Designing a minibinder against RraB

How can a small protein grip a surface that mixes acidic side chains, exposed aromatic rings and the edge of a β-sheet? Each calls for different chemistry: countercharges, nonpolar packing and backbone hydrogen bonds. The target is the ribonuclease E inhibitor RraB from Pseudoalteromonas, and the binder has 67 residues. Every structure and outcome here comes from computational prediction, with nothing measured in an assay.

Target sequence: MMEEFPNDDDGRTLKELAQYGIKTGSKIDIEFYCYAKDLTTAKSICDEKFVSDNYETDIFENEEADSSLESISVYFKKNVILNYENVINEQLELNRILSEFGTKCDGWGALIDSPNS

Starting binder: QVIYIFRNSKNPVARVSITEVVEKPDQTREELRKKILEVTASQGLIIDKLILRPLVYVAKKYQKRLQ

Structure prediction before any mutation:
């Protein structure tokens, strides 16, 4: 039986996860991220009610060596039932909030332990 | 081993072995950056400094798991 994934970046990422044993319907932590223009904006994003109610957030501040012209990275972690609809819907909802702050979700990923062979 | 599977504006789908990147529980961000570039050199990933930051972040989270 062949699992079909939509032919876009999100679908291809789900296919890769499935090849590592993380099938559609599994509950896993996934993490979305964006780039905020400054720390004040990053903190405001994390303080949004929708964001704080639905995600574990983190702000990855610049170090001294990284400081010139670089944005502030903001991360949004959530345990989801992994499927295309959920991945798309989370990004759509985040982007509605993030657009108010001049940014958007730039990507997502999952940190997984290697499956047993 | 622990693997980060991801997509972003530069890479439609990618993976990085985090256990290859994190050699010690106390690597600095600079050491992690260098190792990420080393590990990914043969994979054809597009790594600029904005994309490098999510990877450093994930590596730092894994380091915390080791402690």
């Amino acid at each position: 039986m062949m699992e079909e994934f939509p032919n876009d970046d999100d679908g291809r990422t789900l296919k890769e996860l499935a090849q590592y044993g993380i099938k559609t319907g599994s509950k896993i932590d996934i993490e979305f991220y964006c780039y905020a223009k400054d720390l004040t904006t990053a903190k405001s994003i994390c303080d949004e009610k929708f964001v704080s109610d639905n995600y574990e957030t983190d702000i990855f501040e610049n170090e001294e060596a990284d400081s010139s012209l670089e944005s502030i990275s903001v991360y949004f972690k959530k345990n989801v039932i992994l499927n295309y609809e959920n991945v798309i819907n989370e990004q759509l909802e985040l982007n509605r909030i993030l657009s108010e702050f001049g940014t958007k979700c730039d990507g997502w990923g999952a940190l997984i332990d290697s499956p047993n062979s | 081993q622990v693997i980060y599977i991801f997509r972003n504006s530069k890479n439609p789908v990618a993976r990085v072995s985090i256990t290859e990147v994190v050699e010690k529980p106390d690597q600095t961000r600079e050491e992690l950056r260098k190792k990420i570039l080393e590990v990914t050199a043969s994979q054809g990933l597009i790594i600029d400094k904005l994309i490098l930051r999510p990877l450093v972040y994930v590596a730092k989270k894994y380091q915390k798991r080791l402690q």

Initially, the binder's first strand pairs with target residues 106–114, while its second helix lies against target Tyr33, Phe60 and Tyr75. Each design is compared with the parent sequence, meaning the best so far. All mutations are in the binder.

1. Is predicted binding enhanced by p.Asn8Asp with p.Arg29Gln? Result: Yes, enhanced. On the first strand, binder Asn8 only grazes the target, whereas Asp8 packs on target Tyr33 and hydrogen-bonds to it. In the first helix, Gln29 gives up arginine's salt bridge to target Glu63 but hydrogen-bonds to that residue's backbone and stays against target Phe60. Either mutation could supply the gain, and both enter the parent sequence.

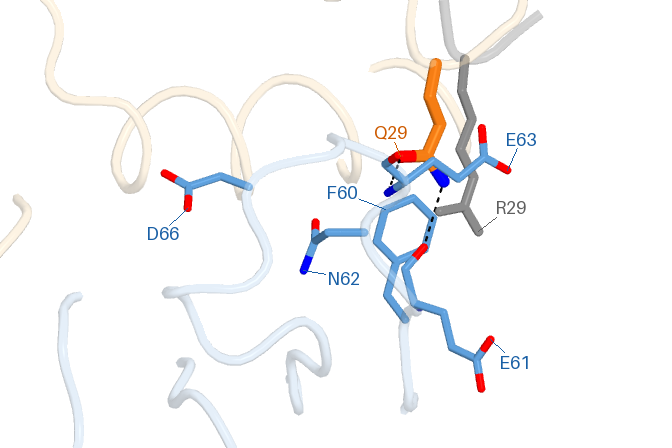
Binder p.Arg29Gln beside target Phe60, Glu61 and Glu63, with the old side chain gray, the new one orange and target residues blue. Dashes in these pictures mark polar contacts in a single prediction; the text goes by what most predictions agree on, which may be fewer bonds.

2. Weaker or stronger in prediction: the binder with p.Phe6Val, p.Val13Thr and p.Ile18Glu? Result: Much weaker, with no reliable placement on the target. In the parent sequence, binder Val13 rests on the target helix at Arg12, Thr13 and Glu16, while binder Phe6 and Ile18 make only glancing contacts. Shrinking one hydrophobic residue and charging another might disturb the binder's own fold, but the contacts cannot settle this.

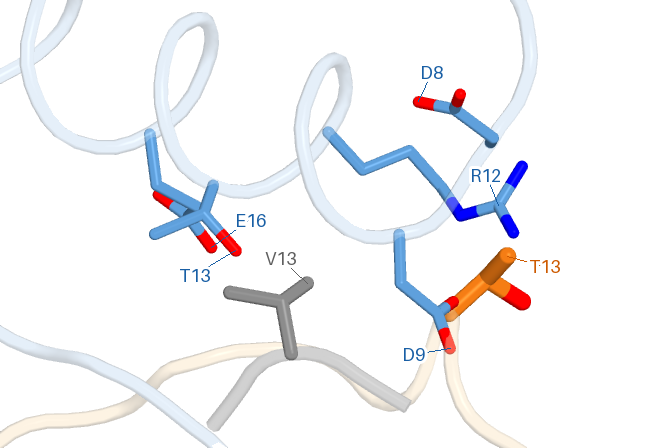
Binder p.Val13Thr, overlaid on the parent pose, near target Arg12, Thr13 and Glu16.

3. Can you say whether p.Ile5Tyr, p.Asn11Lys and p.Pro54Gly raise predicted binding? Result: They don't; they lower it sharply. Binder Tyr5 keeps isoleucine's contacts with target Glu16, Leu17 and Tyr20, and position 11 stays peripheral. In the second helix, Gly54 loses proline's packing on target Tyr33. Binder Arg7 also loses its salt bridge to target Asp9. A bulky ring may displace the strand, or glycine may leave a gap.

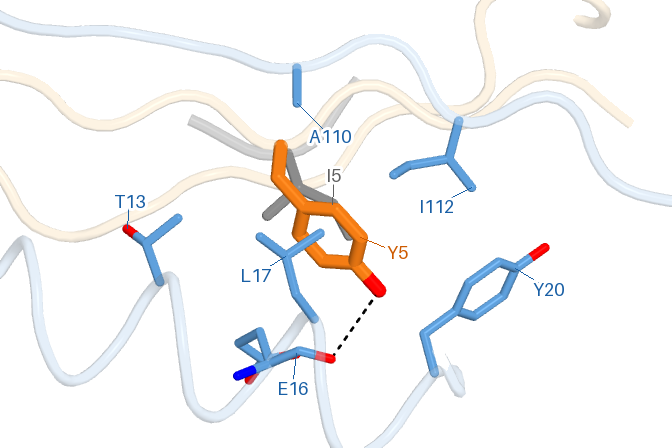
Binder p.Ile5Tyr among target Glu16, Leu17, Tyr20 and Ile112.

4. In the computational model, do p.Gln1Glu and p.Tyr57His tighten or loosen the complex? Result: They loosen it. Binder Glu1 retains the backbone pairing with target Ser114 but loses target Ser117. His57 still hydrogen-bonds to target Asp58 and touches target Phe60 and Tyr75, yet no longer packs on Asp58. The smaller ring may cover this patch less well, and added negative charge may suit an acidic target poorly.

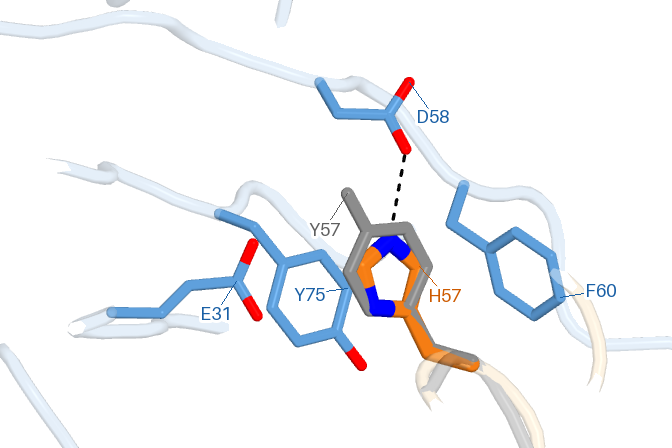
Binder p.Tyr57His facing target Asp58, Phe60 and Tyr75.

5. Might p.Asp8Phe, p.Arg53Glu and p.Tyr57Leu be expected to make binding poorer? Result: Yes, poorer binding is expected. Binder Phe8 gains packing on target Gly107 and Trp108 but loses the hydrogen bond to target Tyr33. Glu53 turns a salt bridge with target Glu64 into a meeting of like charges, and Leu57 cannot hydrogen-bond to target Asp58. The extra packing apparently fails to repay these polar losses.

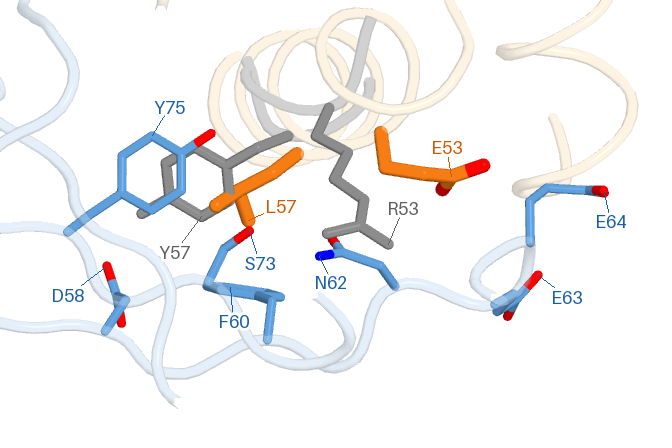
Binder p.Arg53Glu and p.Tyr57Leu near target Asp58, Phe60, Glu64 and Tyr75.

6. Is modelled binding enhanced by p.Tyr4Ile with p.Ser9Gln? Result: No, greatly diminished, and the model finds no convincing complex. In the parent sequence, binder Tyr4 lies across target Gly109, Ala110 and Leu111, and binder Ser9 hydrogen-bonds to target Asp106. Glycine leaves room for a flat ring that branched isoleucine may mimic badly, while glutamine may be too long to replace serine.

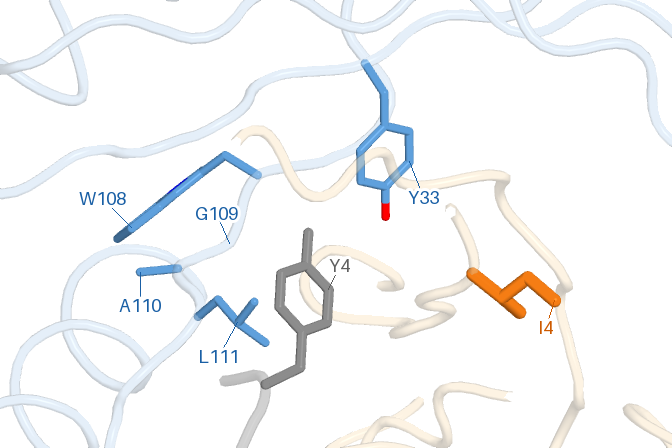
Binder p.Tyr4Ile, overlaid on the parent pose, above target Gly109, Ala110 and Leu111.

7. Is the binder with p.Phe6Asp and p.Arg53Lys predicted to bind more weakly or more strongly? Result: Far more weakly, without a dependable pose. Lysine preserves the charge that binder Arg53 offers target Glu64, though with fewer hydrogen-bond donors. Aspartate replaces a large hydrophobic ring with a charge. As in design 2, suspicion falls on losing binder Phe6, although its slight target contacts don't explain the drop.

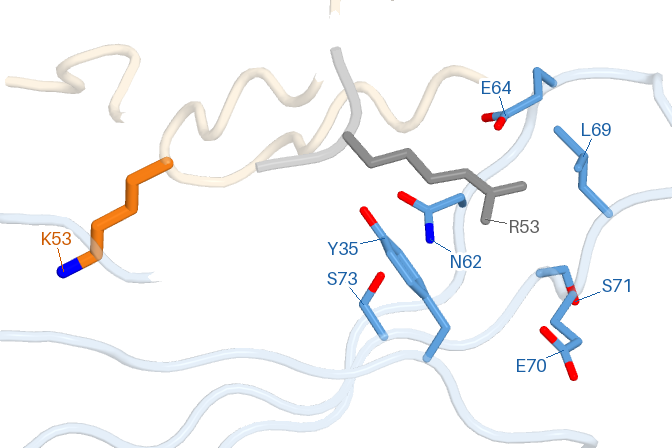
Binder p.Arg53Lys, overlaid on the parent pose, near target Tyr35, Asn62 and Glu64.

8. Can you say whether p.Tyr4Phe with p.Arg7Lys raises predicted binding? Result: It doesn't; binding is about flat. Binder Phe4 covers the same three target residues as tyrosine, suggesting that the hydroxyl is dispensable. Lys7 loses the salt bridge to target Asp9 but keeps the one to Asp10, along with the backbone pairing to target Trp108. The parent sequence stays.

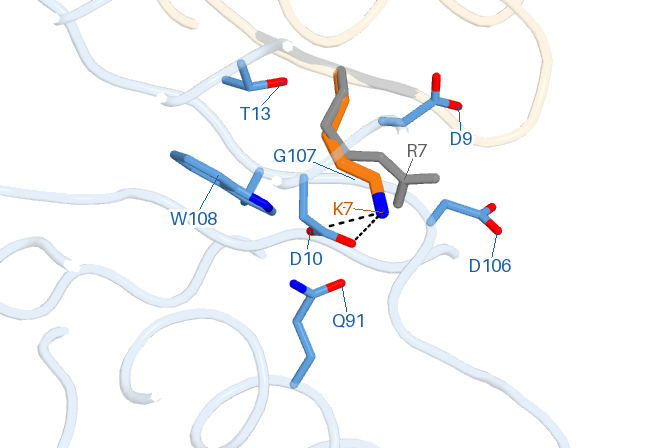
Binder p.Arg7Lys near target Asp9, Asp10 and Trp108.

9. In the model, do p.Ile3His, p.Arg7Lys and p.Pro54Leu tighten or loosen the complex? Result: They tighten it. Binder His3 keeps target Tyr20 and additionally reaches Ser117. Leu54 spans target Tyr33 and Tyr75, where proline packs only on the first; leucine also suits a helix. Lys7 behaves much as in design 8, so the other two mutations are likelier contributors. All three carry forward.

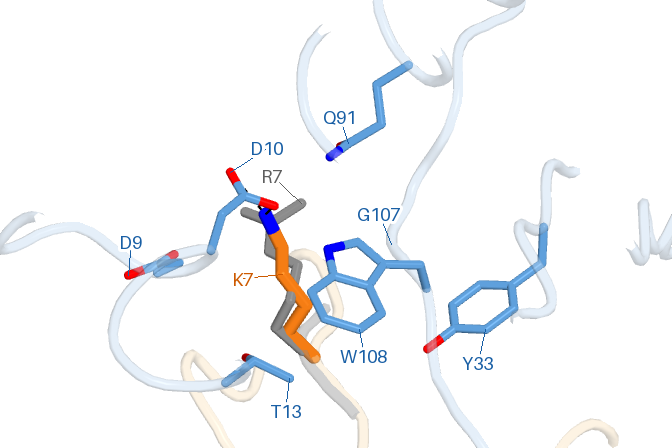
Binder p.Arg7Lys beside target Asp10, Gly107 and Trp108.

10. Might the variant with p.Gln1Pro and p.Arg53Ser be expected to bind more poorly? Result: Yes, it should bind less well. Binder Pro1 keeps glutamine's contacts with target Ser114 and Ser117. Short Ser53 hydrogen-bonds to target Asn62 but forfeits arginine's bonds to target Glu70, Ser71 and Ser73. That loss is visible, yet proline's rigid backbone at the start of the strand could equally be responsible.

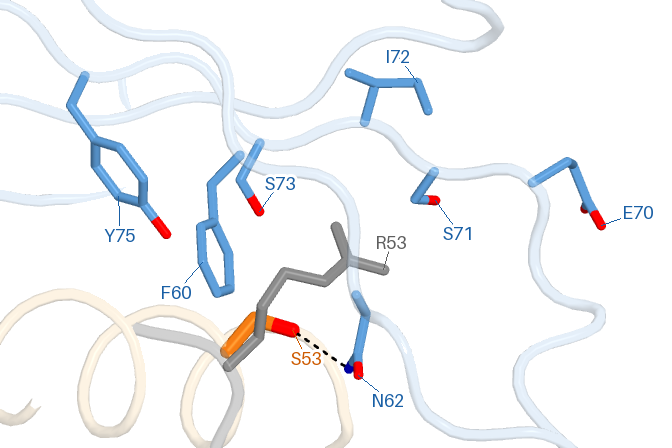
Binder p.Arg53Ser near target Asn62, Glu70, Ser71 and Ser73.

11. Is computed binding enhanced by p.Val2Lys with p.Ile18Tyr? Result: No, diminished. Both binder positions still pack on target Leu111, and Lys2 adds a salt bridge to target Asp113. However, binder Ser9 loses its backbone pairing with target Asp106. Perhaps compact hydrophobic residues seat the strand better; a new salt bridge does not guarantee a gain.

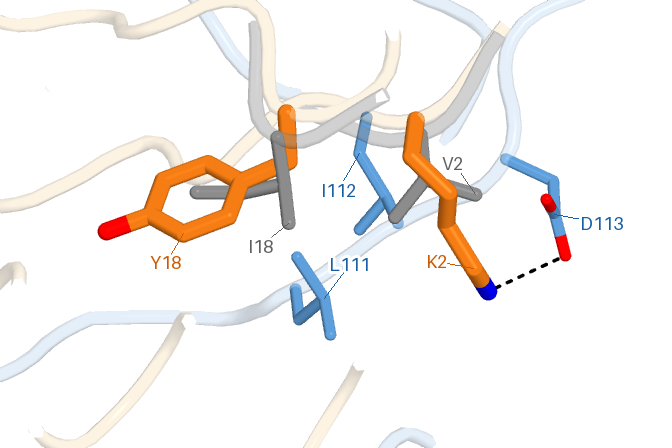
Binder p.Val2Lys and p.Ile18Tyr around target Leu111 and Asp113.

12. Weaker or stronger in the model: the binder with p.Tyr4Phe and p.Pro12Gly? Result: Stronger. Binder Phe4 sheds a hydrogen bond to target Glu31 but retains the ring's packing. On the second strand, Gly12 loses a backbone bond to target Thr13. Elsewhere, binder Lys7 bonds to target Gln91 and binder Asp8 regains its bond to target Tyr33. Glycine's flexibility may let the strands settle, though neither mutation is tested alone. Both join the parent sequence.

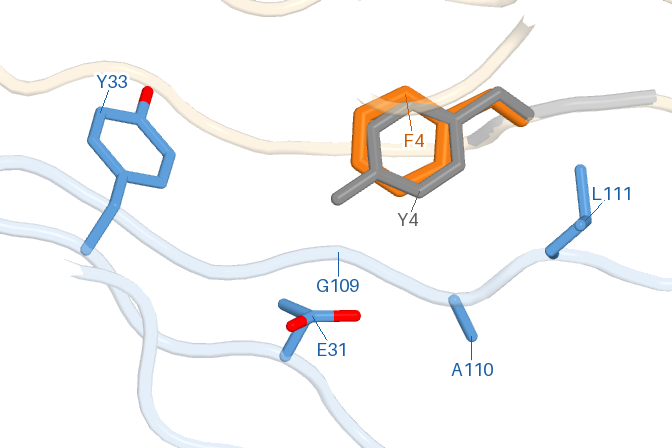
Binder p.Tyr4Phe near target Glu31, Gly109 and Leu111.

13. Can you say whether p.Arg53Ser and p.Lys60Ser raise predicted binding? Result: They don't; it hardly moves. Binder Ser53 trades bonds to target Ser71 and Ser73 for one to Asn62, and binder Ser60 lets go of target Phe60. Neither long side chain seems essential here, which casts suspicion on the proline in design 10, although the parent sequence differs.

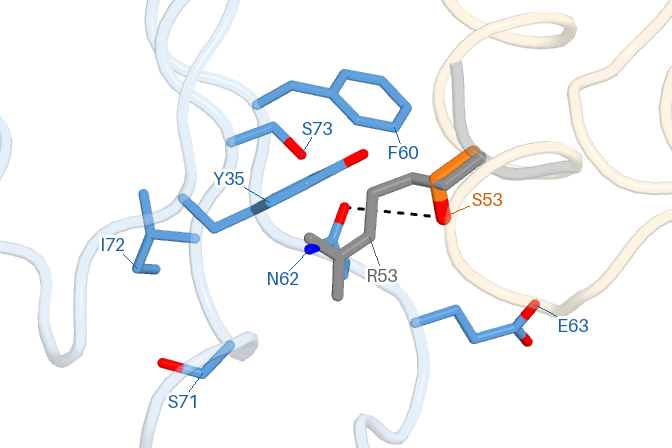
Binder p.Arg53Ser near target Asn62, Ser71 and Ser73.

14. In the computation, do p.Val13Thr and p.Arg65Trp tighten or loosen the complex? Result: Neither; it is about as tight as before. Binder Thr13, similar in shape to valine, stays on the target helix and adds hydrogen bonds to target Asp9 and Thr13. Position 65 goes from brushing target Leu111 to having no consistent contact. This tolerance suggests that design 2 suffers from its other mutations.

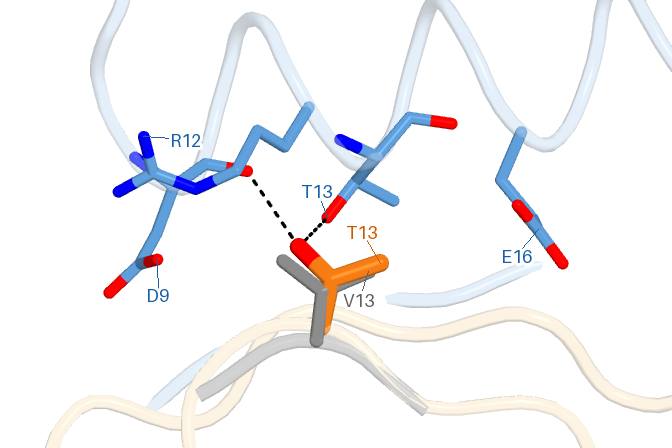
Binder p.Val13Thr against target Asp9, Arg12 and Thr13.

15. Might p.Gln1Leu with p.Lys60Ile be expected to weaken binding? Result: No; binding should be similar. Binder Leu1 preserves the contacts with target Ser114 and Ser117, and Ile60 packs on target Phe60 as lysine does. Extra hydrophobicity seems to buy nothing at these positions.

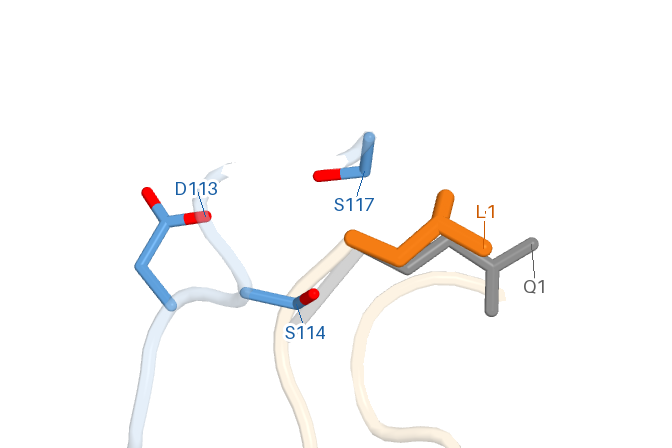
Binder p.Gln1Leu beside target Ser114 and Ser117.

16. Is predicted binding enhanced by p.Lys7Arg with p.Gln29Glu? Result: No, essentially unaltered. Binder Arg7 keeps the salt bridge to target Asp10 while losing the bond to Gln91. Glu29 leaves target Phe60 and sits near the like-charged target Glu63. Binder Lys60 now pairs with that glutamate, possibly offsetting the repulsion.

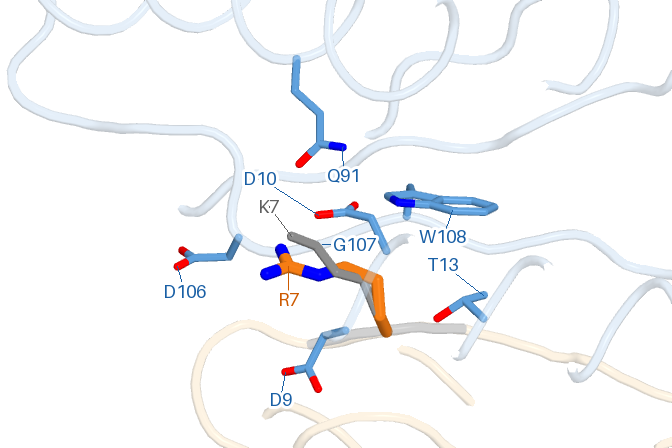
Binder p.Lys7Arg near target Asp10, Gln91 and Trp108.

17. Weaker or stronger in prediction: the binder with p.Lys7Arg and p.Gln29Arg? Result: Neither. Binder Arg7 again holds target Asp10, and Arg29 restores the original salt bridge to target Glu63. This differs from design 16 only at position 29, so charge there appears to matter little, and Asp8 becomes the likelier source of the gain in design 1.

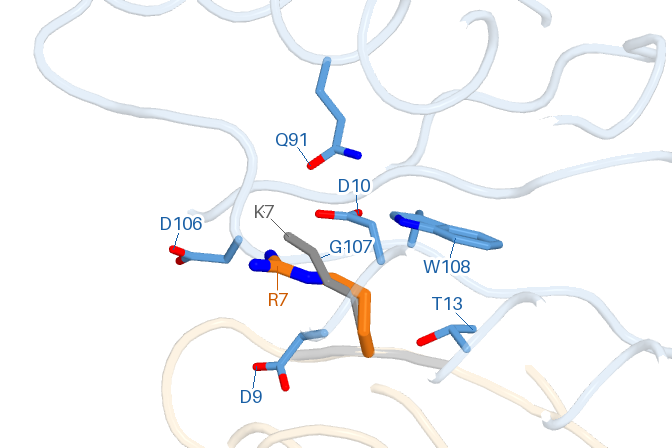
Binder p.Lys7Arg beside target Asp9, Asp10 and Trp108.

18. Can you say whether p.Val13Ala, p.Leu50Lys and p.Val58Ala raise predicted binding? Result: They don't; they lower it. Binder Ala13 loses target Asp9, and Ala58 scarcely reaches target Leu111, on which valine packs. Lys50 stays on target Tyr35 and gains a salt bridge to target Asp106, but approaches target Lys104. Lost packing and this repulsion plausibly outweigh the new ion pair.

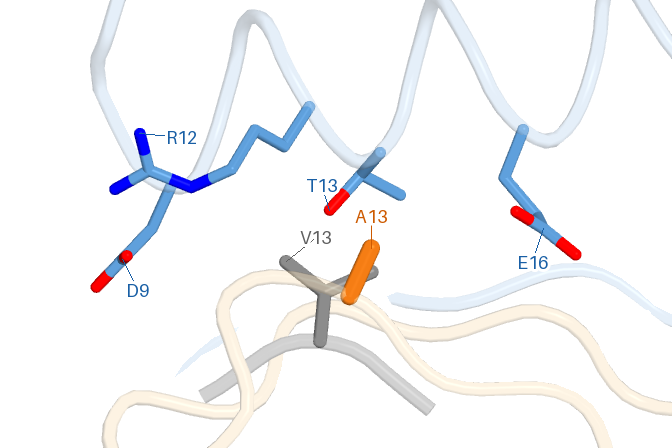
Binder p.Val13Ala facing target Asp9, Arg12 and Thr13.

The best overall is design 12, with a confidently modelled interface and predicted binding far better than at the start. It carries p.Ile3His, p.Tyr4Phe, p.Arg7Lys, p.Asn8Asp, p.Pro12Gly, p.Arg29Gln and p.Pro54Leu.

Final binder: QVHFIFKDSKNGVARVSITEVVEKPDQTQEELRKKILEVTASQGLIIDKLILRLLVYVAKKYQKRLQ

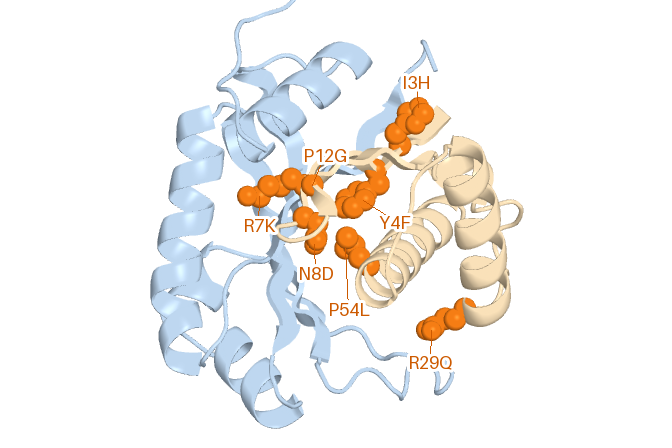
The final complex, with the target pale blue, the binder pale orange and side chains that differ from the start as orange spheres.

What does this target want? The predictions favor a strand that pairs through binder positions 1, 3, 5, 7 and 9 with target Ser114, Ile112, Ala110, Trp108 and Asp106. Along it, they favor an aromatic ring at 4 over target Gly109, isoleucine at 5 against target Leu17 and Tyr20, lysine or arginine at 7 for target Asp10, and small hydrogen-bonding residues at 8 and 9. In the second helix, they favor binder Leu54 and Tyr57 on the target's aromatic patch, and Val58 on target Leu111. Binder positions 29, 60 and 65 appear permissive.

Since mutations come in groups, the cautions are inferences. The predictions discourage replacing binder Phe6, shrinking the side chains at 54, 57 and 58, placing an acid at 53, and trading snug packing for an extra salt bridge.